# Designing a minibinder against MecA

Target, adapter protein MecA 1/2 from Alteribacillus: MEMYTWPEDRLQVYLDTQELKRYGLDPRNGLVHRERAEAFFVSLLWMASNHFQVQENAQLDVEFNEGEAGDIFLLVHFYDEHGNQMPLFCETSQNEEVLLFRFATKENLGAFALRAAEYDLKGGTLLYWYPYDYLLFTCSEMTQQYLLTALLEEYGEKTYIDPGCVQKRGKVINVRSALQYLASPE

Starting binder, 65 residues: MILMEEELEGGLRLIVYYDPEDKRYRISLVDDNGRKVTVIISENISPPLLPLALFFMMFFVRRNR

Structure prediction before any mutation:
Amino acid sequence: MEMYTWPEDRLQVYLDTQELKRYGLDPRNGLVHRERAEAFFVSLLWMASNHFQVQENAQLDVEFNEGEAGDIFLLVHFYDEHGNQMPLFCETSQNEEVLLFRFATKENLGAFALRAAEYDLKGGTLLYWYPYDYLLFTCSEMTQQYLLTALLEEYGEKTYIDPGCVQKRGKVINVRSALQYLASPE
Amino acid sequence: MILMEEELEGGLRLIVYYDPEDKRYRISLVDDNGRKVTVIISENISPPLLPLALFFMMFFVRRNR
């Protein structure tokens, strides 16, 4: 599950078909699993409150959008109890050419880093924003973009979350030397 | 344009609105305390996704009382 604030007055949540099945949200086979779906929505609202400073008593407008591969985008607008729109804390970022990937486990991140080191790939920014580690690469860091992207796809997941939000809300672990940092023998 | 506005059991009011400009339905539940949740869906949404949207509406209303 990916969440981000773009534009700054909405929360965007992306779910692929695997996540839909895992959370019991795949209605295509009549398989909305009540208990799992409730647990997911409780988790979603809890994360919105803790990561984006959304009040728990907020009123919601939720857009349900379907992607071409059966994935779902939720666009969530938050309003206070008086109906006034609530600003989210992440600022809008300008559209720029970047590559942002997330990693579900430290093991996947480490395995990617070892493979990247074999090809002498360098750079990147490492961030942590619960529950994922993120690697961010700018255009200037993509000297072997095809190879880099292929390796990233093997070990991680491309995310469309606003990189500015991750940088502002998350913990920055390493700047522009992430691959060197992760490949360190320590 | 409003397609439906009805009072339901438990003091809930249902409003179904269709916006022909963006071709989306807006389905709202409002309780007696004025709390509101609105689900916005495309008129071309896959029919199986409608139950998921309605499930979320009911979950949200029940969770917040």

The site combines an exposed target strand, around L60 to E66, a target helix bearing F41 and L45, and a target loop around P27. The starting binder pairs its fourth strand with that strand and lays its helix against the neighbouring hydrophobic surface.

Every structure and effect on binding here comes from computation, not experiment. Each trial alters the working design, the best so far, and its changes carry forward only if they improve it. Residues belong to the binder unless marked as the target's.

## The paired strand and its surroundings

Q: What is the net effect on binding of K36R and S42P, both in the fourth strand?

A: A predicted gain, and both carry forward. Where K36 only grazes the target, R36 hydrogen-bonds with target Q59, pairs backbones with target L60 and forms a salt bridge with target D61. Position 42 still just brushes target F64, so arginine is the likelier contributor, though it is not tested alone.

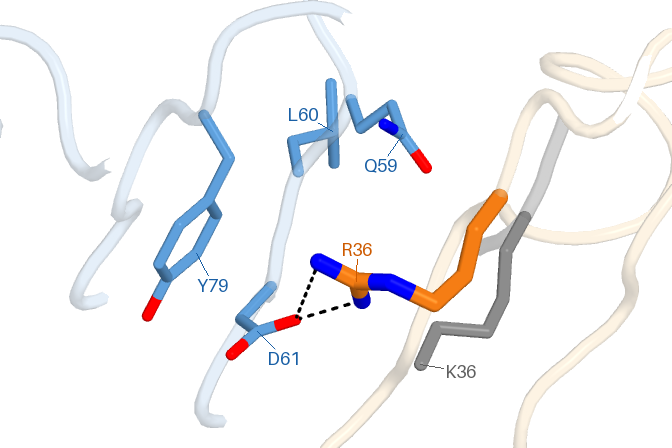
K36R beside target Q59, L60, D61 and Y79, with the old side chain gray, the new orange and target residues blue. Dashes in these pictures mark polar contacts in a single prediction; a bond that most other predictions lack is treated as absent in the text.

Q: What is the effect of I40Y, S46E and P48F?

A: Negative, as modelled. Y40 keeps the strand pairing and adds a hydrogen bond to target D61. However, loop residue 46 loses its hydrogen bonds to target E66 and may now repel it. At the helix start, F48 trades target R28 and N29 for target D26.

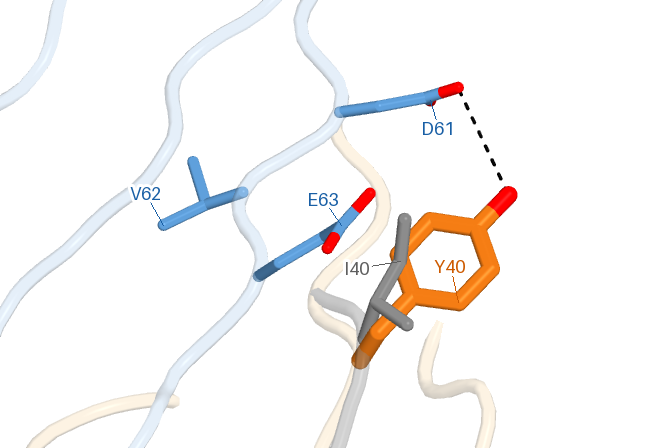
I40Y beside target D61, V62 and E63.

Q: If the binder carried R26A, R36Q and F60I, would binding get stronger?

A: No, it is predicted to weaken. Uncharged Q36 loses the salt bridge to target D61 and the pairing with target L60, again suggesting that arginine matters. Third-strand A26 removes a like charge near target K168, and helix residue 60 keeps its packing partners.

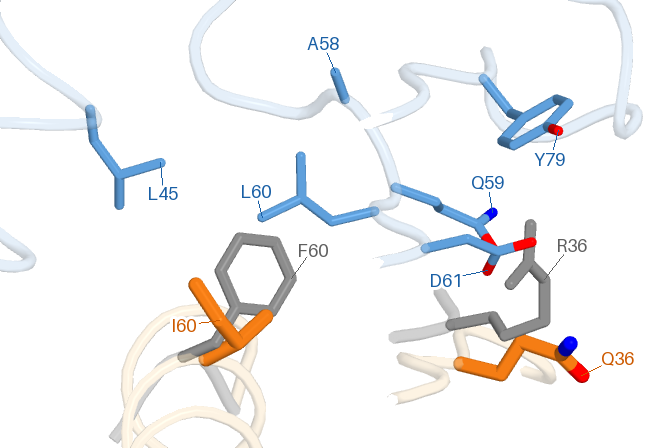
R36Q and F60I beside target L45, Q59, L60 and D61.

## The helix face and neighbouring strands

Q: Does binding survive F55M, F59L and R63I intact?

A: Yes, predicted binding is about the same. In the helix, M55 and L59 reach fewer residues than the phenylalanines, but both still meet target F41. Just beyond, position 63 switches from target L45 to target V42. Smaller hydrophobic side chains seem adequate in this combination.

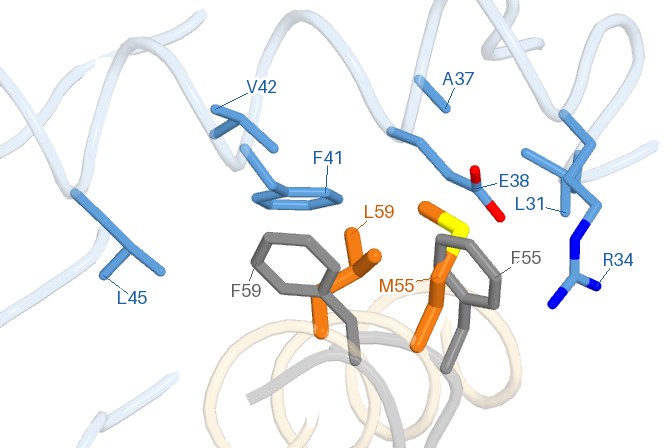
F55M and F59L beside target L31, A37, E38 and F41.

Q: Is the binder worse after D22N, R26K and F56L?

A: No, it is expected to bind about equally well. L56 stays against target F41 and V62 and exchanges target L60 for target F64, plausibly preserving the hydrophobic fit. Loop residue N22 gains contact with target E157, while K26 no longer sits by target K168.

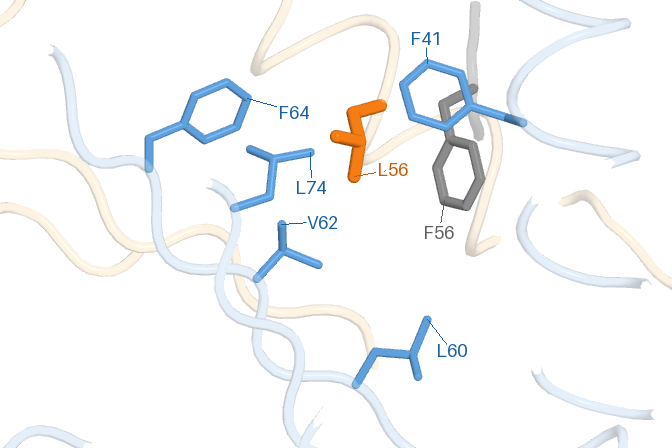
F56L beside target F41, L60, V62 and F64.

Q: Is binding enhanced by V37F, I40E and P48I?

A: No, it is greatly diminished in the prediction, and no reliable bound arrangement emerges to explain why. I40 normally rests against target D61 and E63, so a glutamate there may be repelled. Added bulk at strand position 37 or isoleucine against the target loop could also contribute.

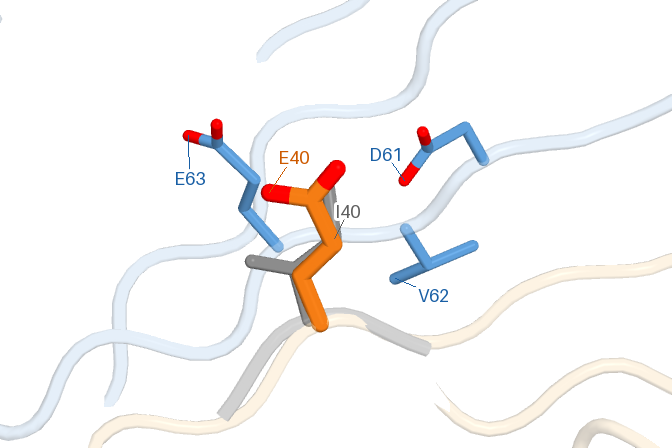
I40E beside target D61, V62 and E63.

Q: What is the net effect of S46G, F60V and R62L?

A: Essentially none is predicted, although the binder shifts. G46 drops the hydrogen bonds to target E66, and V60 loses target L45. In the helix, L62 gives up both a salt bridge to target E38 and a like-charge encounter with target R34. New strand contacts with target Q59 and F64 may compensate.

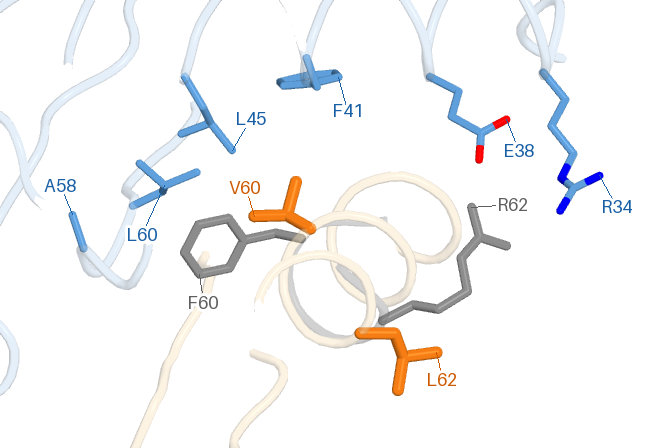
F60V and R62L beside target R34, E38, L45 and L60.

Q: How do the helix changes A53T and R62E affect binding?

A: Negatively, by computation. T53 still meets target F64, but V39 loses that contact, perhaps through crowding. E62 forfeits the salt bridge to target E38. Leucine does so too without a net cost in the previous trial, so the added negative charge or the larger T53 is more suspect.

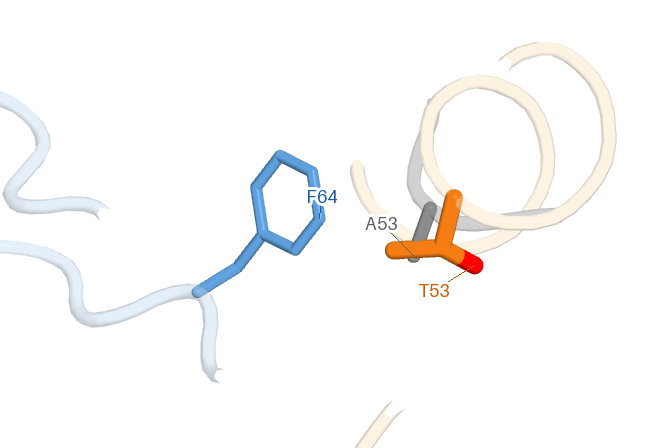
A53T beside target F64.

Q: With T38Q, F55W and F59L, would binding get stronger?

A: No, the modelled binding weakens. Strand residue Q38 adds a hydrogen bond to target D61, but W55 loses target R34, and L59 loses target V42 and L45. Those same losses are tolerated in the F55M trial, so contacts alone do not explain this result.

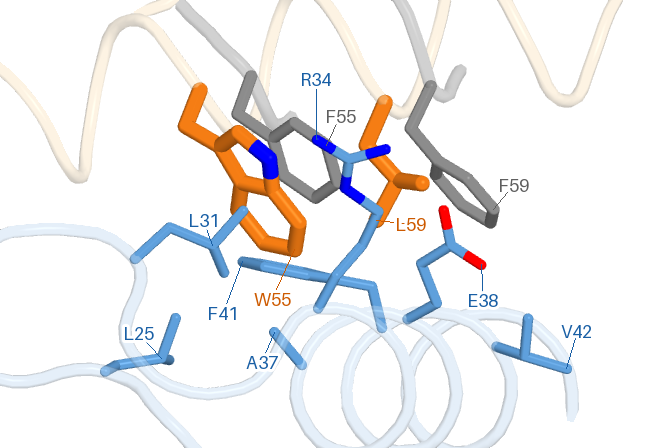
F55W and F59L beside target L31, R34, F41 and V42.

## The two ends of the helix

Q: Does binding survive F60Y, N64P and R65N intact?

A: Yes, and it is predicted to improve, so all three carry forward. Y60 retains the ring's packing against target L45 and L60 and adds a hydrogen bond to the backbone of target A58. R63 now bonds to the backbone of target E56. In the tail, P64 makes no lasting contact and N65 only a faint one, which points to tyrosine's hydroxyl without isolating it.

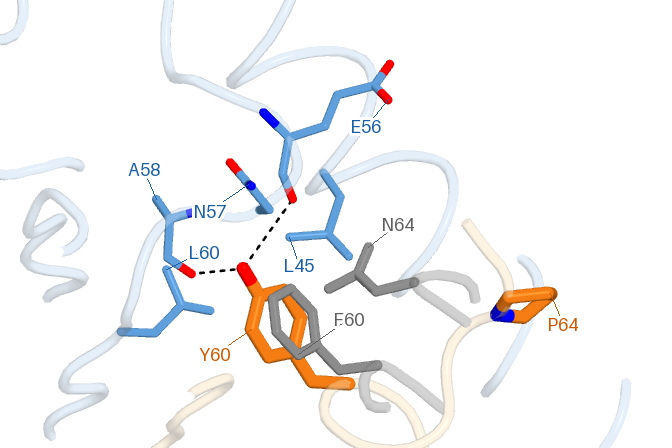
F60Y and N64P beside target L45, E56, A58 and L60.

Q: Is the binder worse than the working design after T38S and L52I?

A: No, computed binding is about level. S38 loses packing against target D61 but keeps the backbone pairing, while R26 gains a salt bridge to that aspartate. Helix residue I52 holds target L25 and trades target F41 for target G30.

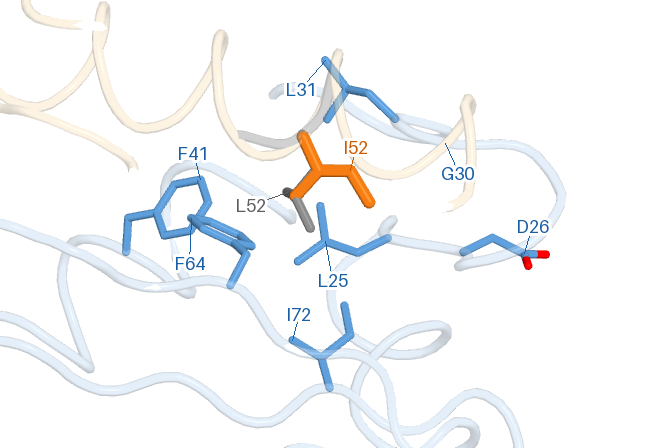
L52I beside target L25, G30 and F41.

Q: Is binding enhanced by V16I and S46P?

A: No, predicted binding is diminished. Second-strand position 16 has no lasting target contact either way. P46 touches target E66 but lacks serine's hydroxyl and backbone NH, and the hydrogen bonds disappear. The S46G variant tolerates losing them, so proline's rigidity or an internal effect of I16 may also matter.

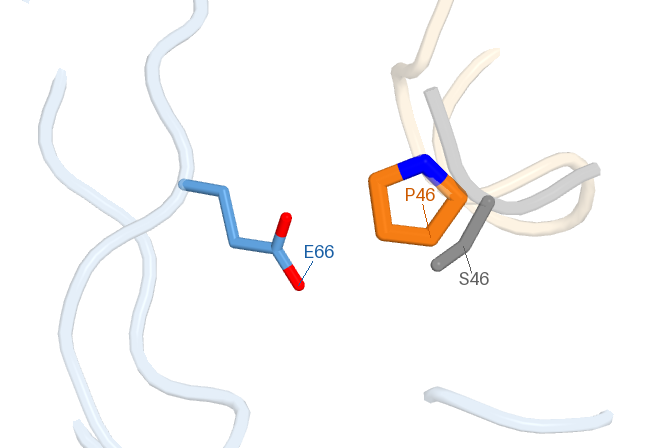
S46P beside target E66.

Q: What is the net effect of I45A, P48G and L52I?

A: A predicted gain, and all three carry forward. Where P48 leans on target P27 and R28, G48 forms backbone hydrogen bonds with them, and L49 also bonds to target P27. Glycine's small size and free NH plausibly allow this closer fit. Loop position 45 remains peripheral, and I52 repeats its swap from the earlier neutral trial, making glycine the likeliest contributor.

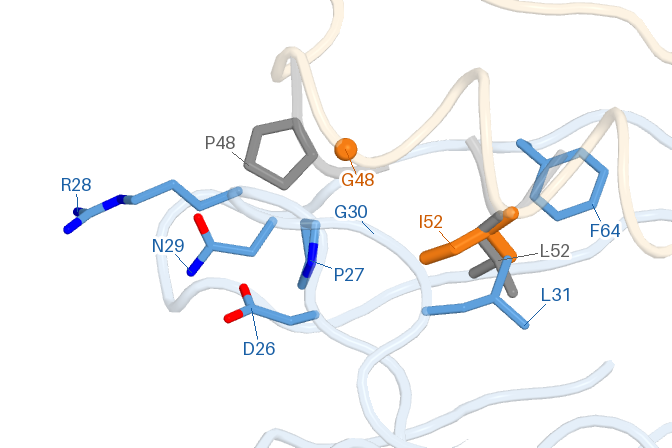
L52I and P48G beside target P27, R28, G30 and L31.

## Along the strand and across to the helix

Q: What is the effect of the strand changes R36F, T38I and I40L?

A: Negative, in the prediction. I38 and L40 preserve their backbone pairing. F36 still lies against target Q59 but loses arginine's hydrogen bonds and its salt bridge to target D61. As with R36Q, removing the positive charge is a plausible cause.

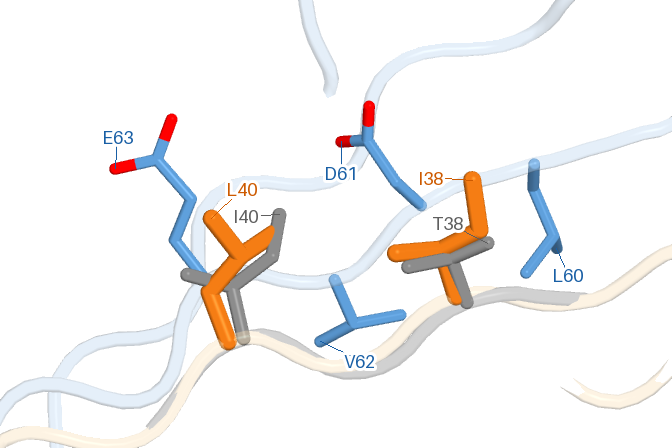
I40L and T38I beside target L60, D61, V62 and E63.

Q: If the binder carried T38S and P47L, would binding get stronger?

A: No, it is expected to stay about the same. S38 keeps threonine's backbone bonds with target L60 and V62, which require no particular side chain. Loop position 47 only skims target P27 and R28, whether proline or leucine.

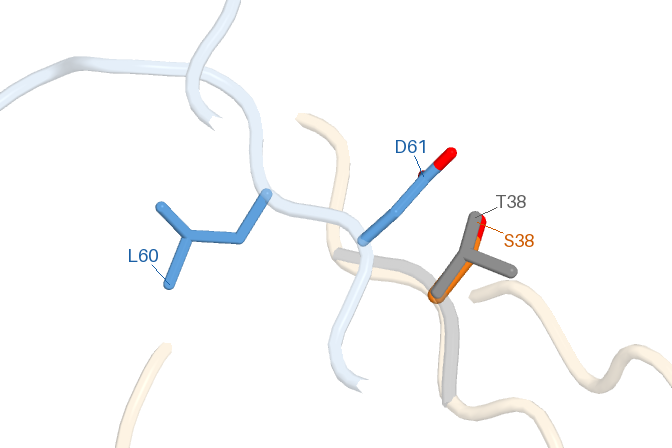
T38S beside target L60 and D61.

Q: Does binding survive P47I, F56Y and R63K intact?

A: No, it is predicted to weaken. I47 and K63 keep their predecessors' contacts, but Y56 leaves target L60 and V62 for target L25, F40 and F64, and G48 loses its bond to target R28. A hydroxyl may fit poorly in this hydrophobic patch and unsettle the helix.

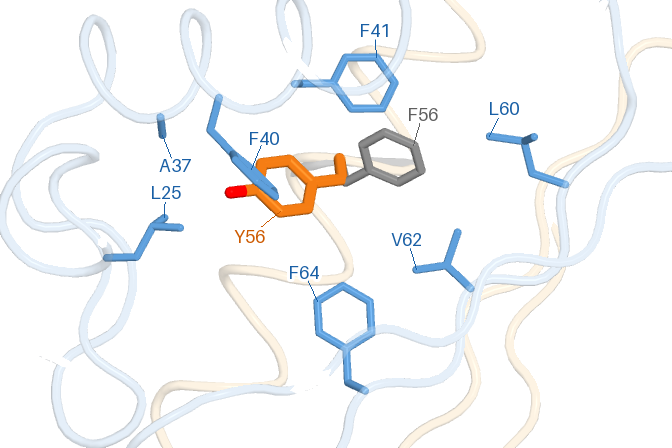
F56Y beside target L25, F40, F41, L60, V62 and F64.

## The whole interface

The best design combines K36R, S42P, I45A, P48G, L52I, F60Y, N64P and R65N. Its interface is confidently modelled, and it is predicted to bind far better than the starting binder.

Final binder: MILMEEELEGGLRLIVYYDPEDKRYRISLVDDNGRRVTVIIPENASPGLLPIALFFMMFYVRRPN

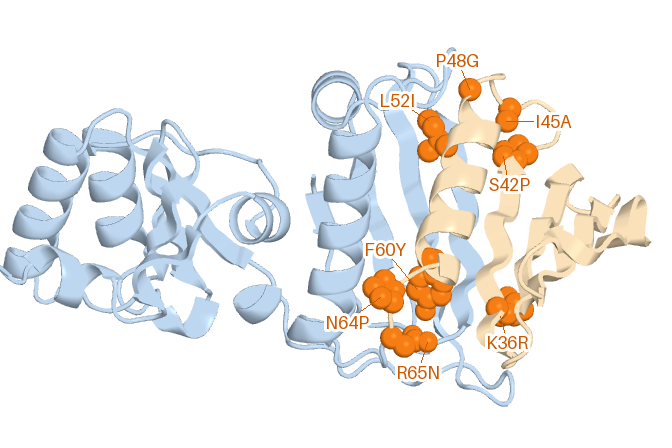
The final complex, with the target pale blue, the binder pale orange and side chains that differ from the start as orange spheres.

Because changes come in groups, preferences at single positions are inferences. The predictions favor backbone pairing through positions 36, 38 and 40, with arginine at 36 reaching target D61. They favor hydrophobic side chains at 49, 52, 55, 56 and 59, covering the surface around target F41 and F64, with a small alanine at 53. At the helix ends, they favor glycine at 48 and tyrosine at 60, both bonding to target backbone, while serine at 46 suits target E66.

The predictions argue against replacing R36 with an uncharged residue, placing glutamate near the target's acids at 40, 46 or 62, and using proline at 46, bulky residues at 48, tryptophan at 55 or tyrosine at 56.